Engineer: The target is a DNA binding HTH domain-containing protein from Acidobacteriota, or possibly one domain of it: MIAERLEKLVEEMVDKGVHFEDAVREFERRFIVRVLGQCDGSLTKAAGCLGMHRNTLTRKMGEYKIKKRG

The starting design is a 79-residue minibinder: SAEEIARERVEALRALKRLAEVFLRRSDSERQRRILREGIEVMDELIDEAEAAVARGDSRAVGRTLQRGFRALRELWKS

Here is the predicted structure of the unmutated complex.
Amino acid sequence: MIAERLEKLVEEMVDKGVHFEDAVREFERRFIVRVLGQCDGSLTKAAGCLGMHRNTLTRKMGEYKIKKRG
Amino acid sequence: SAEEIARERVEALRALKRLAEVFLRRSDSERQRRILREGIEVMDELIDEAEAAVARGDSRAVGRTLQRGFRALRELWKS
């Protein structure tokens, strides 16, 4: 189940001593990657699904070093 | 399915709340605990809002609610 995977991620980050801000960033990064996969790499669709402007999504992808298709 | 995708976003909000709860339990700083309690209250409101958006089929609203969750936690932590 997706809920179990997300909970395991939280536990792993806390167990490894990840700071809260970094844990939130990592969570967002993984979620963006997942949504991009669900939208077949379409930035327009993914931005809509994520509730952000496409320019914001592109900036976050650069910040998080997320590849377009891949 | 569209309903399944919308539920995943609600699950992500719940996981973000869980993250804040775990950090709250482990925090030694009363200031940080106060910030995390406020964040959890905001997350509860966002989860309720997202559940309502799922029920009416408003996937854009679900996406916006999730983004507000990420922003809320980052902004509260910076203060």
């Amino acid at each position: 189940m997706i809920a179990e995977r997300l909970e395991k991620l939280v536990e792993e980050m806390v167990d490894k001593g990840v700071h809260f801000e970094d844990a939130v960033r990592e969570f967002e990064r993984r979620f963006i990657v997942r949504v991009l996969g669900q939208c077949d790499g379409s930035l327009t669709k993914a931005a809509g699904c994520l509730g952000m402007h496409r320019n914001t999504l592109t900036r976050k992808m650069g910040e998080y070093k997320i590849k377009k298709r891949g | 399915s569209a309903e399944e995708i919308a539920r995943e976003r609600v699950e992500a909000l719940r996981a973000l709340k869980r993250l804040a709860e775990v950090f709250l339990r482990r925090s030694d700083s009363e200031r940080q605990r106060r910030i995390l309690r406020e964040g959890i209250e905001v997350m509860d409101e966002l989860i309720d809002e997202a559940e309502a958006a799922v029920a009416r089929g408003d996937s854009r609203a679900v996406g916006r609610t999730l983004q507000r969750g990420f922003r809320a936690l980052r902004e509260l932590w910076k203060s």

How does it sit?

Analyst: The structures and outcomes here are a model's predictions, plausible but never measured. Binder helices 1 and 3 lie across a hydrophobic stretch of the target. Binder Leu19 and Phe23 meet the patch around target Val10, Val14 and Phe20, while binder Ala12, Leu16, Leu66 and Phe70 cover target Phe27 and Phe31. Salt bridges line the edges.

Engineer: Call the best design so far the parent. What do R9F, Q67L and L73V do to it?

Analyst: Predicted binding is greatly reduced. In the parent, Arg9 and Gln67 hydrogen bond to the backbone of target Cys49 and Leu50, respectively, and binder Leu73 rests on target Phe20 and Val24. The variant has no reliable pose, but losing those bonds or shortening the leucine could each matter.

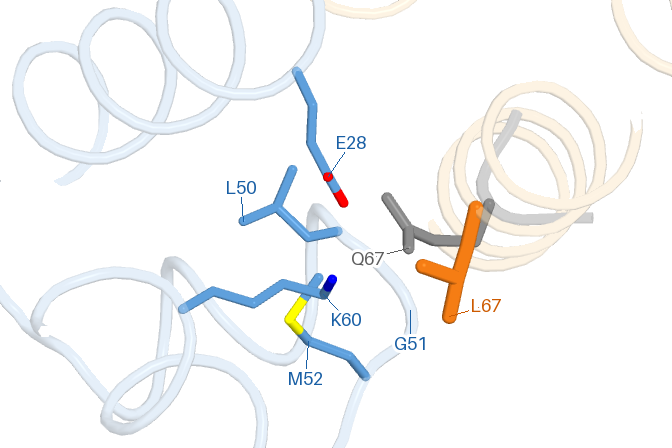
Q67L near target Leu50, Gly51 and Met52, with the old side chain gray, the new one orange and target residues blue. Here and below, any dashes link polar atoms that lie close in one sampled model; the description keeps to bonds found in a majority of the models.

Engineer: What about R26I?

Analyst: Predicted affinity decreases sharply. Binder Arg26 lies against target Val14 and forms a salt bridge with target Asp15. The variant cannot be placed with confidence; a short, branched hydrophobe may suit this partly charged edge poorly.

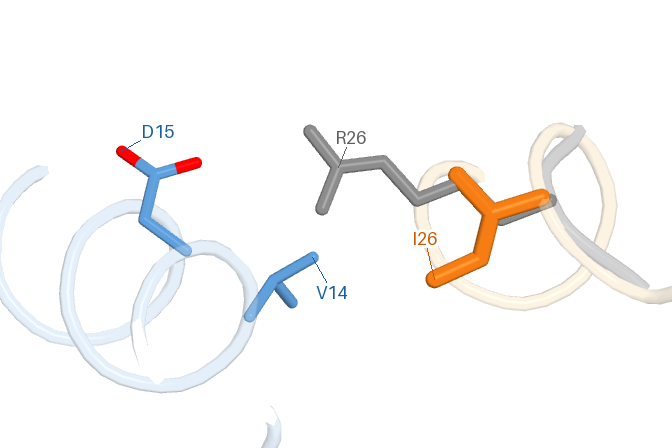
R26I beside target Val14 and Asp15.

Engineer: And L19K?

Analyst: It is expected to be a far weaker binder. Leu19, on binder helix 1, nestles among target Val10, Phe20, Ala23 and Val24. No dependable pose emerges with lysine, probably because burying a charge among those nonpolar side chains is costly.

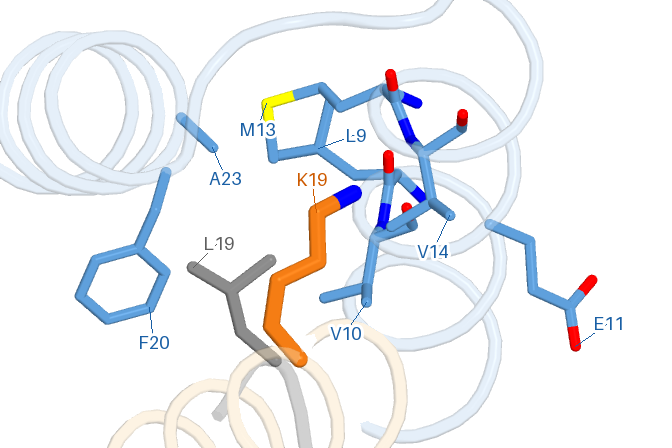
L19K laid onto the parent's pose, among target Val10, Phe20 and Ala23.

Engineer: How do E11Y, R26A, F70V and L73F fare together?

Analyst: The predicted effect is strongly negative. Binder Glu11 only grazes the target, but the other mutations remove the Arg26 salt bridge, take a ring off target Phe27 and Glu28, and add bulk by target Phe20 and Val24. The pose is uncertain, and no single mutation can be blamed.

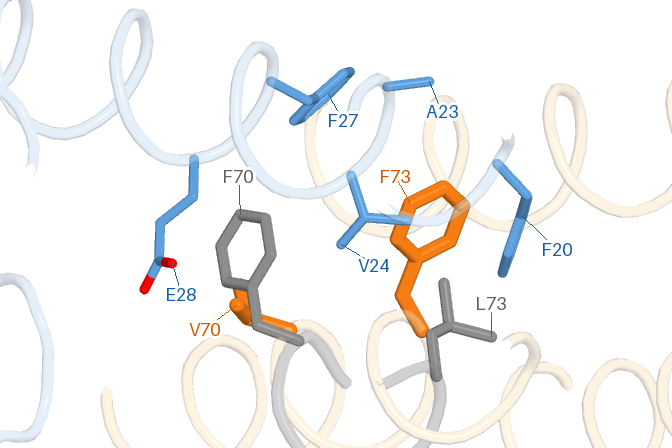
F70V and L73F laid onto the parent's pose, with target Phe20, Val24, Phe27 and Glu28.

Engineer: What does A20T do?

Analyst: Predicted binding is improved, and this becomes the parent. Alanine on binder helix 1 scarcely reaches target Phe20, whereas threonine sits against the ring, perhaps filling a small gap. Binder Phe23 also gains contact with target Val10.

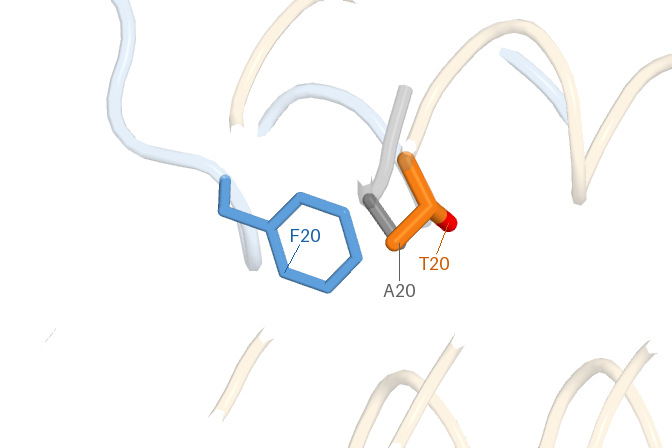
A20T next to target Phe20.

Engineer: What about E8Q, F23L and W77V?

Analyst: Predicted affinity decreases steeply. In the parent, Glu8 hydrogen bonds to target Gln38, and binder Phe23 and Trp77 both touch target Phe20. Shrinking two aromatics may uncover that patch, though there is no trustworthy pose to confirm it.

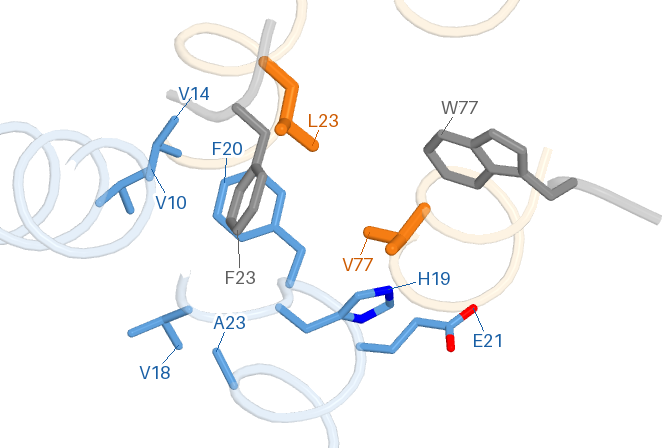
F23L and W77V around target Val14, His19 and Phe20.

Engineer: And R60Q?

Analyst: Predicted binding is essentially unchanged, so the parent stays. Neither side chain at this site on binder helix 3 touches the target steadily. Elsewhere, binder Phe70 gains contact with target Phe31, and binder Arg18 loses its salt bridge to target Glu7.

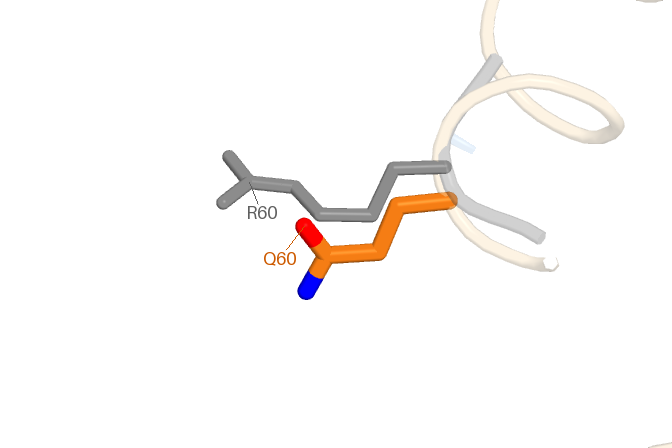
R60Q, with no target residue near enough to draw.

Engineer: What if R60Q comes with R26K and K78R?

Analyst: The predicted effect is about neutral, and none is kept. Binder Lys26 retains arginine's contact with target Val14 and its bridge to target Asp15, though not one to target Glu11. A long, positive side chain seems to serve either way. Binder positions 60 and 78 make no lasting contact.

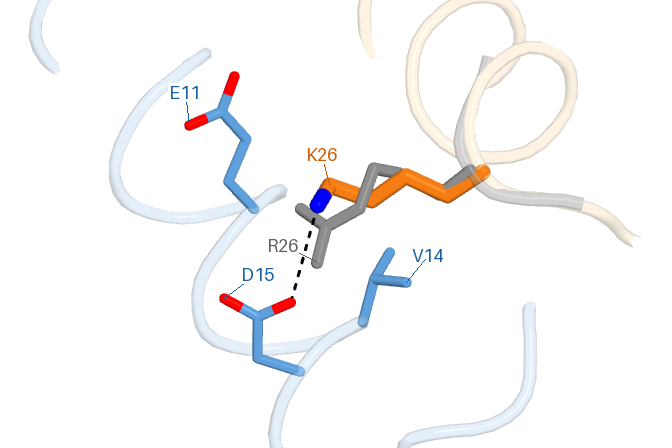
R26K with target Glu11, Val14 and Asp15.

Engineer: How about R9A, R74L and K78R?

Analyst: Predicted affinity increases, and all three carry forward. Binder Ala9 gives up arginine's hydrogen bonds to the target backbone and touches target Phe31. Binder Arg74 pairs with target Glu28 but lies near the like charge of target Lys60; leucine instead rests on target Glu21, Val24 and Arg25. Binder Arg78 adds a bridge to target Glu21, despite target Arg25 nearby, while binder Arg26 loses its bridge to target Asp15. Closer packing may outweigh the lost polar bonds, but the credit belongs to the set.

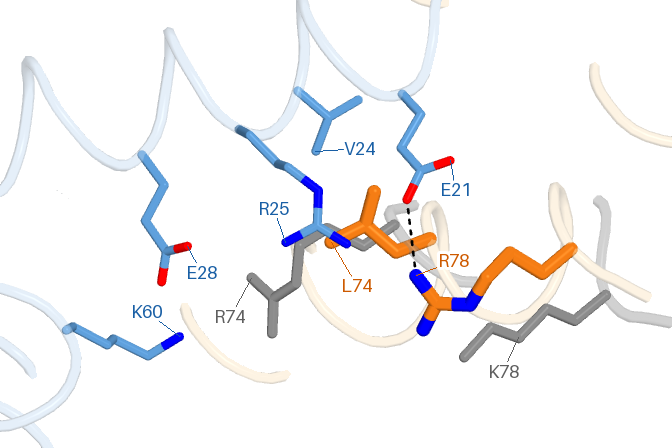
R74L and K78R near target Glu21, Val24, Arg25, Glu28 and Lys60.

Engineer: What happens with I5Y, L36M and G63W?

Analyst: The variant is expected to be a much weaker binder. The parent's Ile5 fits against target Val35, Gln38 and Cys49, binder Leu36 meets target Phe20, and binder Gly63 skims target Cys49 to Gly51. Large rings at 5 and 63 may crowd the interface, though the pose is unresolved.

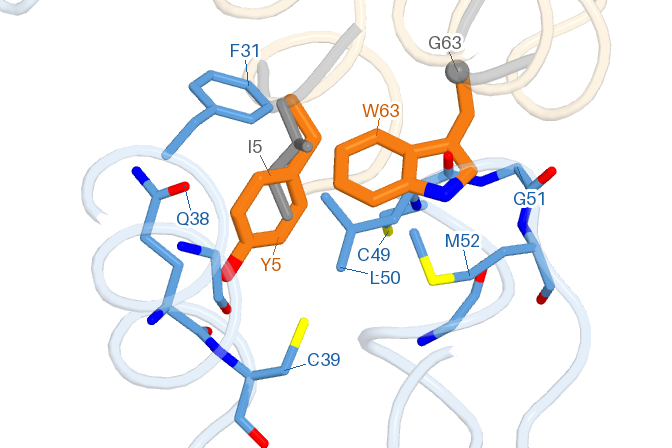
I5Y and G63W laid onto the parent's pose, near target Val35, Gln38, Cys49 and Leu50.

Engineer: And E8D, L16D and R78E?

Analyst: Predicted binding is heavily reduced. There is no reliable pose, but each mutation has a plausible cost. E8D shortens the reach to target Arg34 and Gln38, L16D puts a charge where leucine meets target Val24, and R78E swaps the partner of target Glu21 for a like charge.

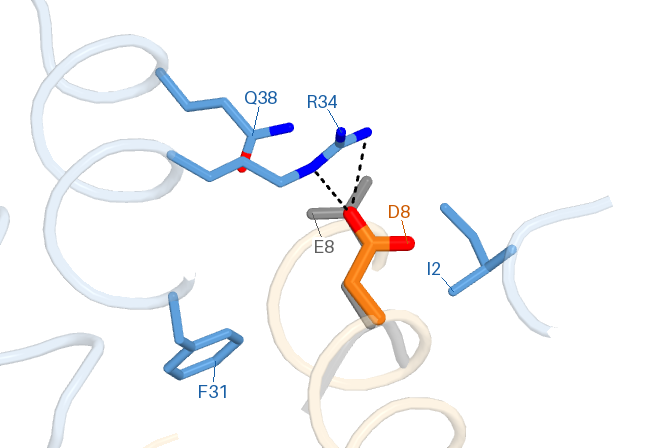
E8D with target Ile2, Phe31, Arg34 and Gln38.

Engineer: What does L36F do alone?

Analyst: Predicted affinity stays about level, so it is not kept. Leucine and phenylalanine both reach target Phe20 from binder helix 2, and binder Phe23 loses contact with target Val18. The ring offers no evident advantage here.

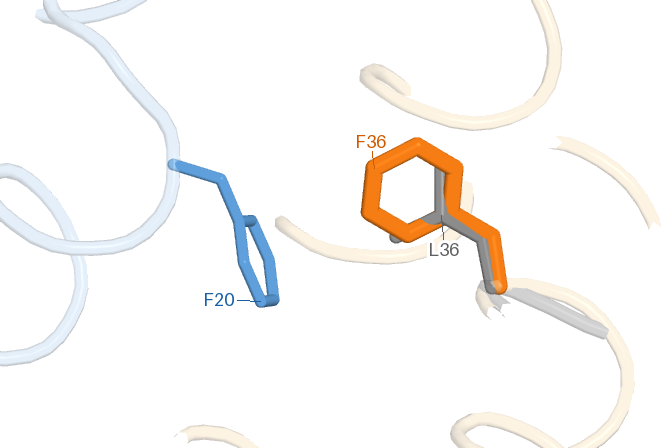
L36F beside target Phe20.

Engineer: What about A9I, T20L, V22A and G39A?

Analyst: The predicted effect is negative, and large. Binder positions 9, 20 and 22 still touch target Phe31, Phe20 and Val14, respectively, and 39 stays off the interface. Binder Leu19 loses target Val24, while binder Gln67 gains target Gly51. These modest shifts do not explain so large a drop.

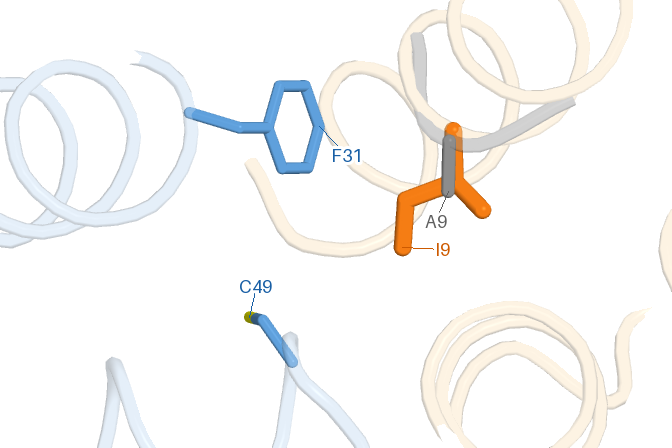
A9I near target Phe31 and Cys49.

Engineer: How do E11D, L19V and L66F fare?

Analyst: Predicted binding is reduced. Binder Asp11 loses glutamate's contact with target Ile2. Binder Val19 keeps target Val10 but trades target Ala23 and Val24 for Phe20 and Phe27, and binder Phe66 stays on target Phe31. Binder Glu8 and Val22 lose packing, so the helix may sit less snugly despite new salt bridges nearby.

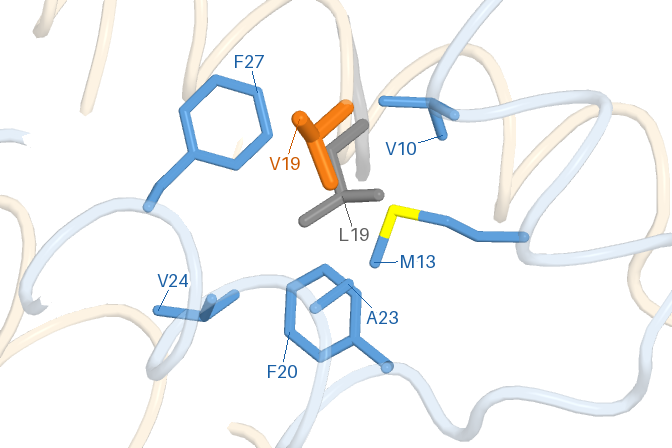
L19V among target Val10, Phe20, Ala23, Val24 and Phe27.

Engineer: And F23Y?

Analyst: This is expected to be a stronger binder, and it becomes the parent. Tyrosine keeps the ring's contacts with target Val14, Val18, His19, Phe20 and Ala23, and adds a hydrogen bond to the backbone of Val18. That target residue is in a loop, where backbone groups are often free to pair, so the hydroxyl probably accounts for the gain.

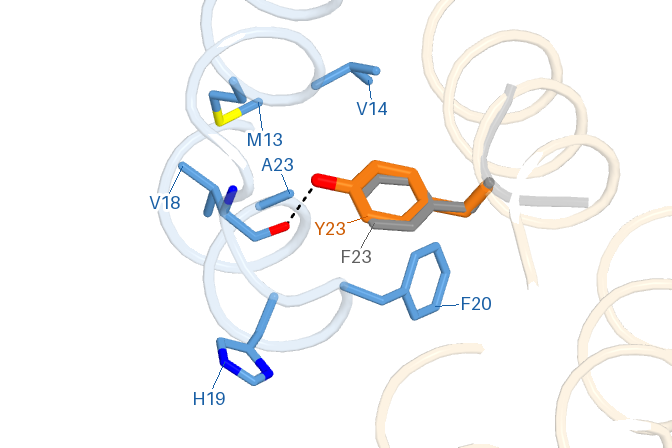
F23Y with target Val14, Val18, His19, Phe20 and Ala23.

Engineer: What do E11V, A15V and R18K do?

Analyst: The predicted effect is positive, and all three are kept. Along binder helix 1, Val11 touches target Ile2 as well as Ala3, and binder Val15 adds target Glu7 to Leu6 and Phe27. Binder Lys18 keeps the bridge to target Glu7 without arginine's packing. Although binder Leu19 loses target Val24, the set may cover the target's first helix better.

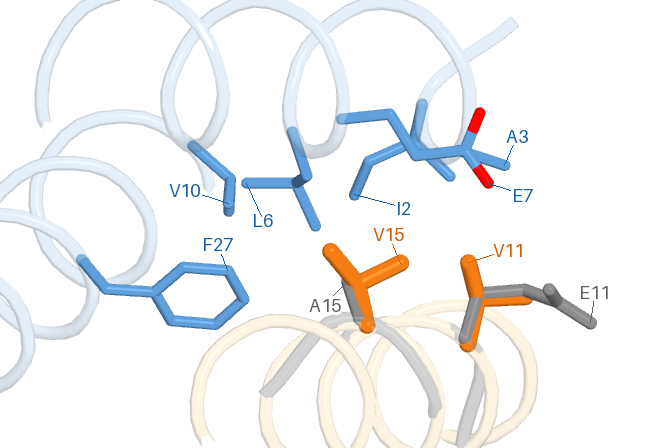
A15V and E11V against target Ile2, Ala3, Leu6, Glu7 and Phe27.

Engineer: How about R60V, Q67V and F70R?

Analyst: Predicted affinity decreases greatly. Binder Arg70 gains a salt bridge to target Glu28 and a hydrogen bond to target Tyr64, but leaves target Phe27 and approaches the positive target Arg25 and Lys60. Both new valines only brush the surface near target Gly51. Lost aromatic packing and charge repulsion may outweigh the new bonds, though F70R is not isolated.

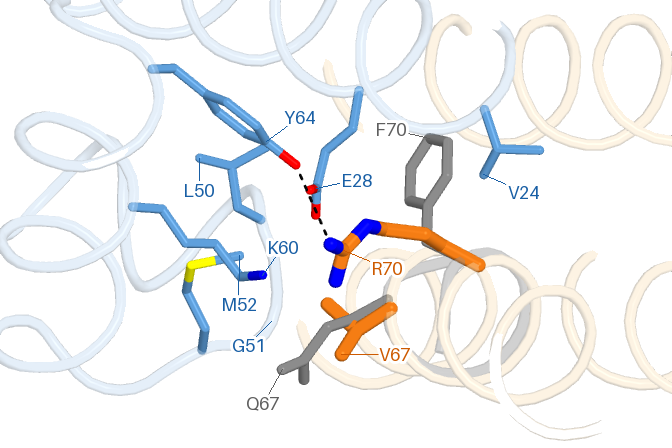
F70R and Q67V near target Val24, Glu28, Gly51, Lys60 and Tyr64.

Engineer: And V22A, L36F, R60Q and W77A?

Analyst: Predicted binding is improved, and the set is kept. Binder Ala77 touches target Phe20 and Glu21, and binder Phe36 stays on target Phe20. Binder Ala22 and Gln60 ease off target Val14 and Gly48. Binder Leu19 and Leu73 both gain target Val24, while binder Leu74 loses target Glu21. Less bulk may let the helices settle closer, but no mutation can be singled out; L36F and R60Q are each neutral alone on earlier parents.

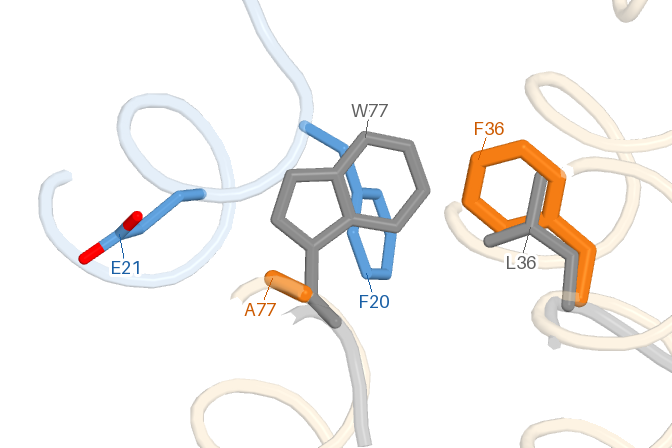
W77A and L36F by target Phe20 and Glu21.

Engineer: Which design is best overall?

Analyst: That last variant, which is expected to be a far stronger binder than the start and has a confidently predicted interface. It carries R9A, E11V, A15V, R18K, A20T, V22A, F23Y, L36F, R60Q, R74L, W77A and K78R: SAEEIAREAVVALRVLKKLTEAYLRRSDSERQRRIFREGIEVMDELIDEAEAAVARGDSQAVGRTLQRGFRALLELARS

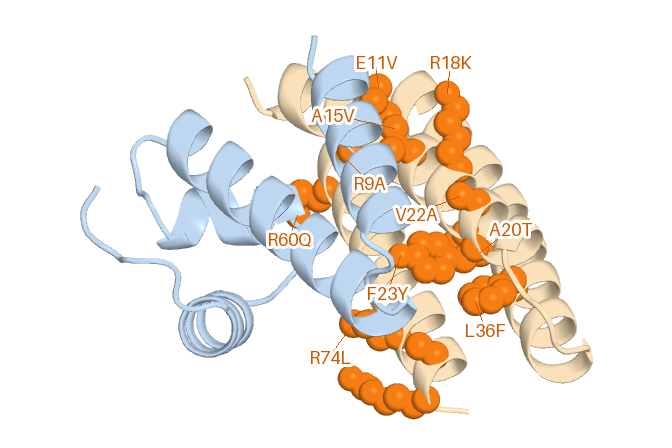
The final complex, with the target pale blue, the binder pale orange and side chains that differ from the start as orange spheres.

Engineer: So what does this target want from a binder?

Analyst: The predictions favor well-fitted, mostly nonpolar cover over target Phe20, Val24, Phe27 and Phe31. On the binder, that means leucines at 16, 19, 66, 73 and 74 and phenylalanine at 70. Single mutations support leucine at 19, threonine at 20 and a tyrosine at 23 that reaches the target backbone. Grouped mutations suggest alanines at 9 and 77 and valines at 11 and 15.

At the edges, they favor binder Glu8 by target Arg34 and Gln38, positive residues at binder 18 and 78 facing target Glu7 and Glu21, and arginine or lysine at binder 26. They disfavor a buried charge at binder 19 and isoleucine at 26. Less certainly, because the mutations come in groups, they also disfavor charges at 16 and 70, an acid at 78 and large rings at 5 and 63.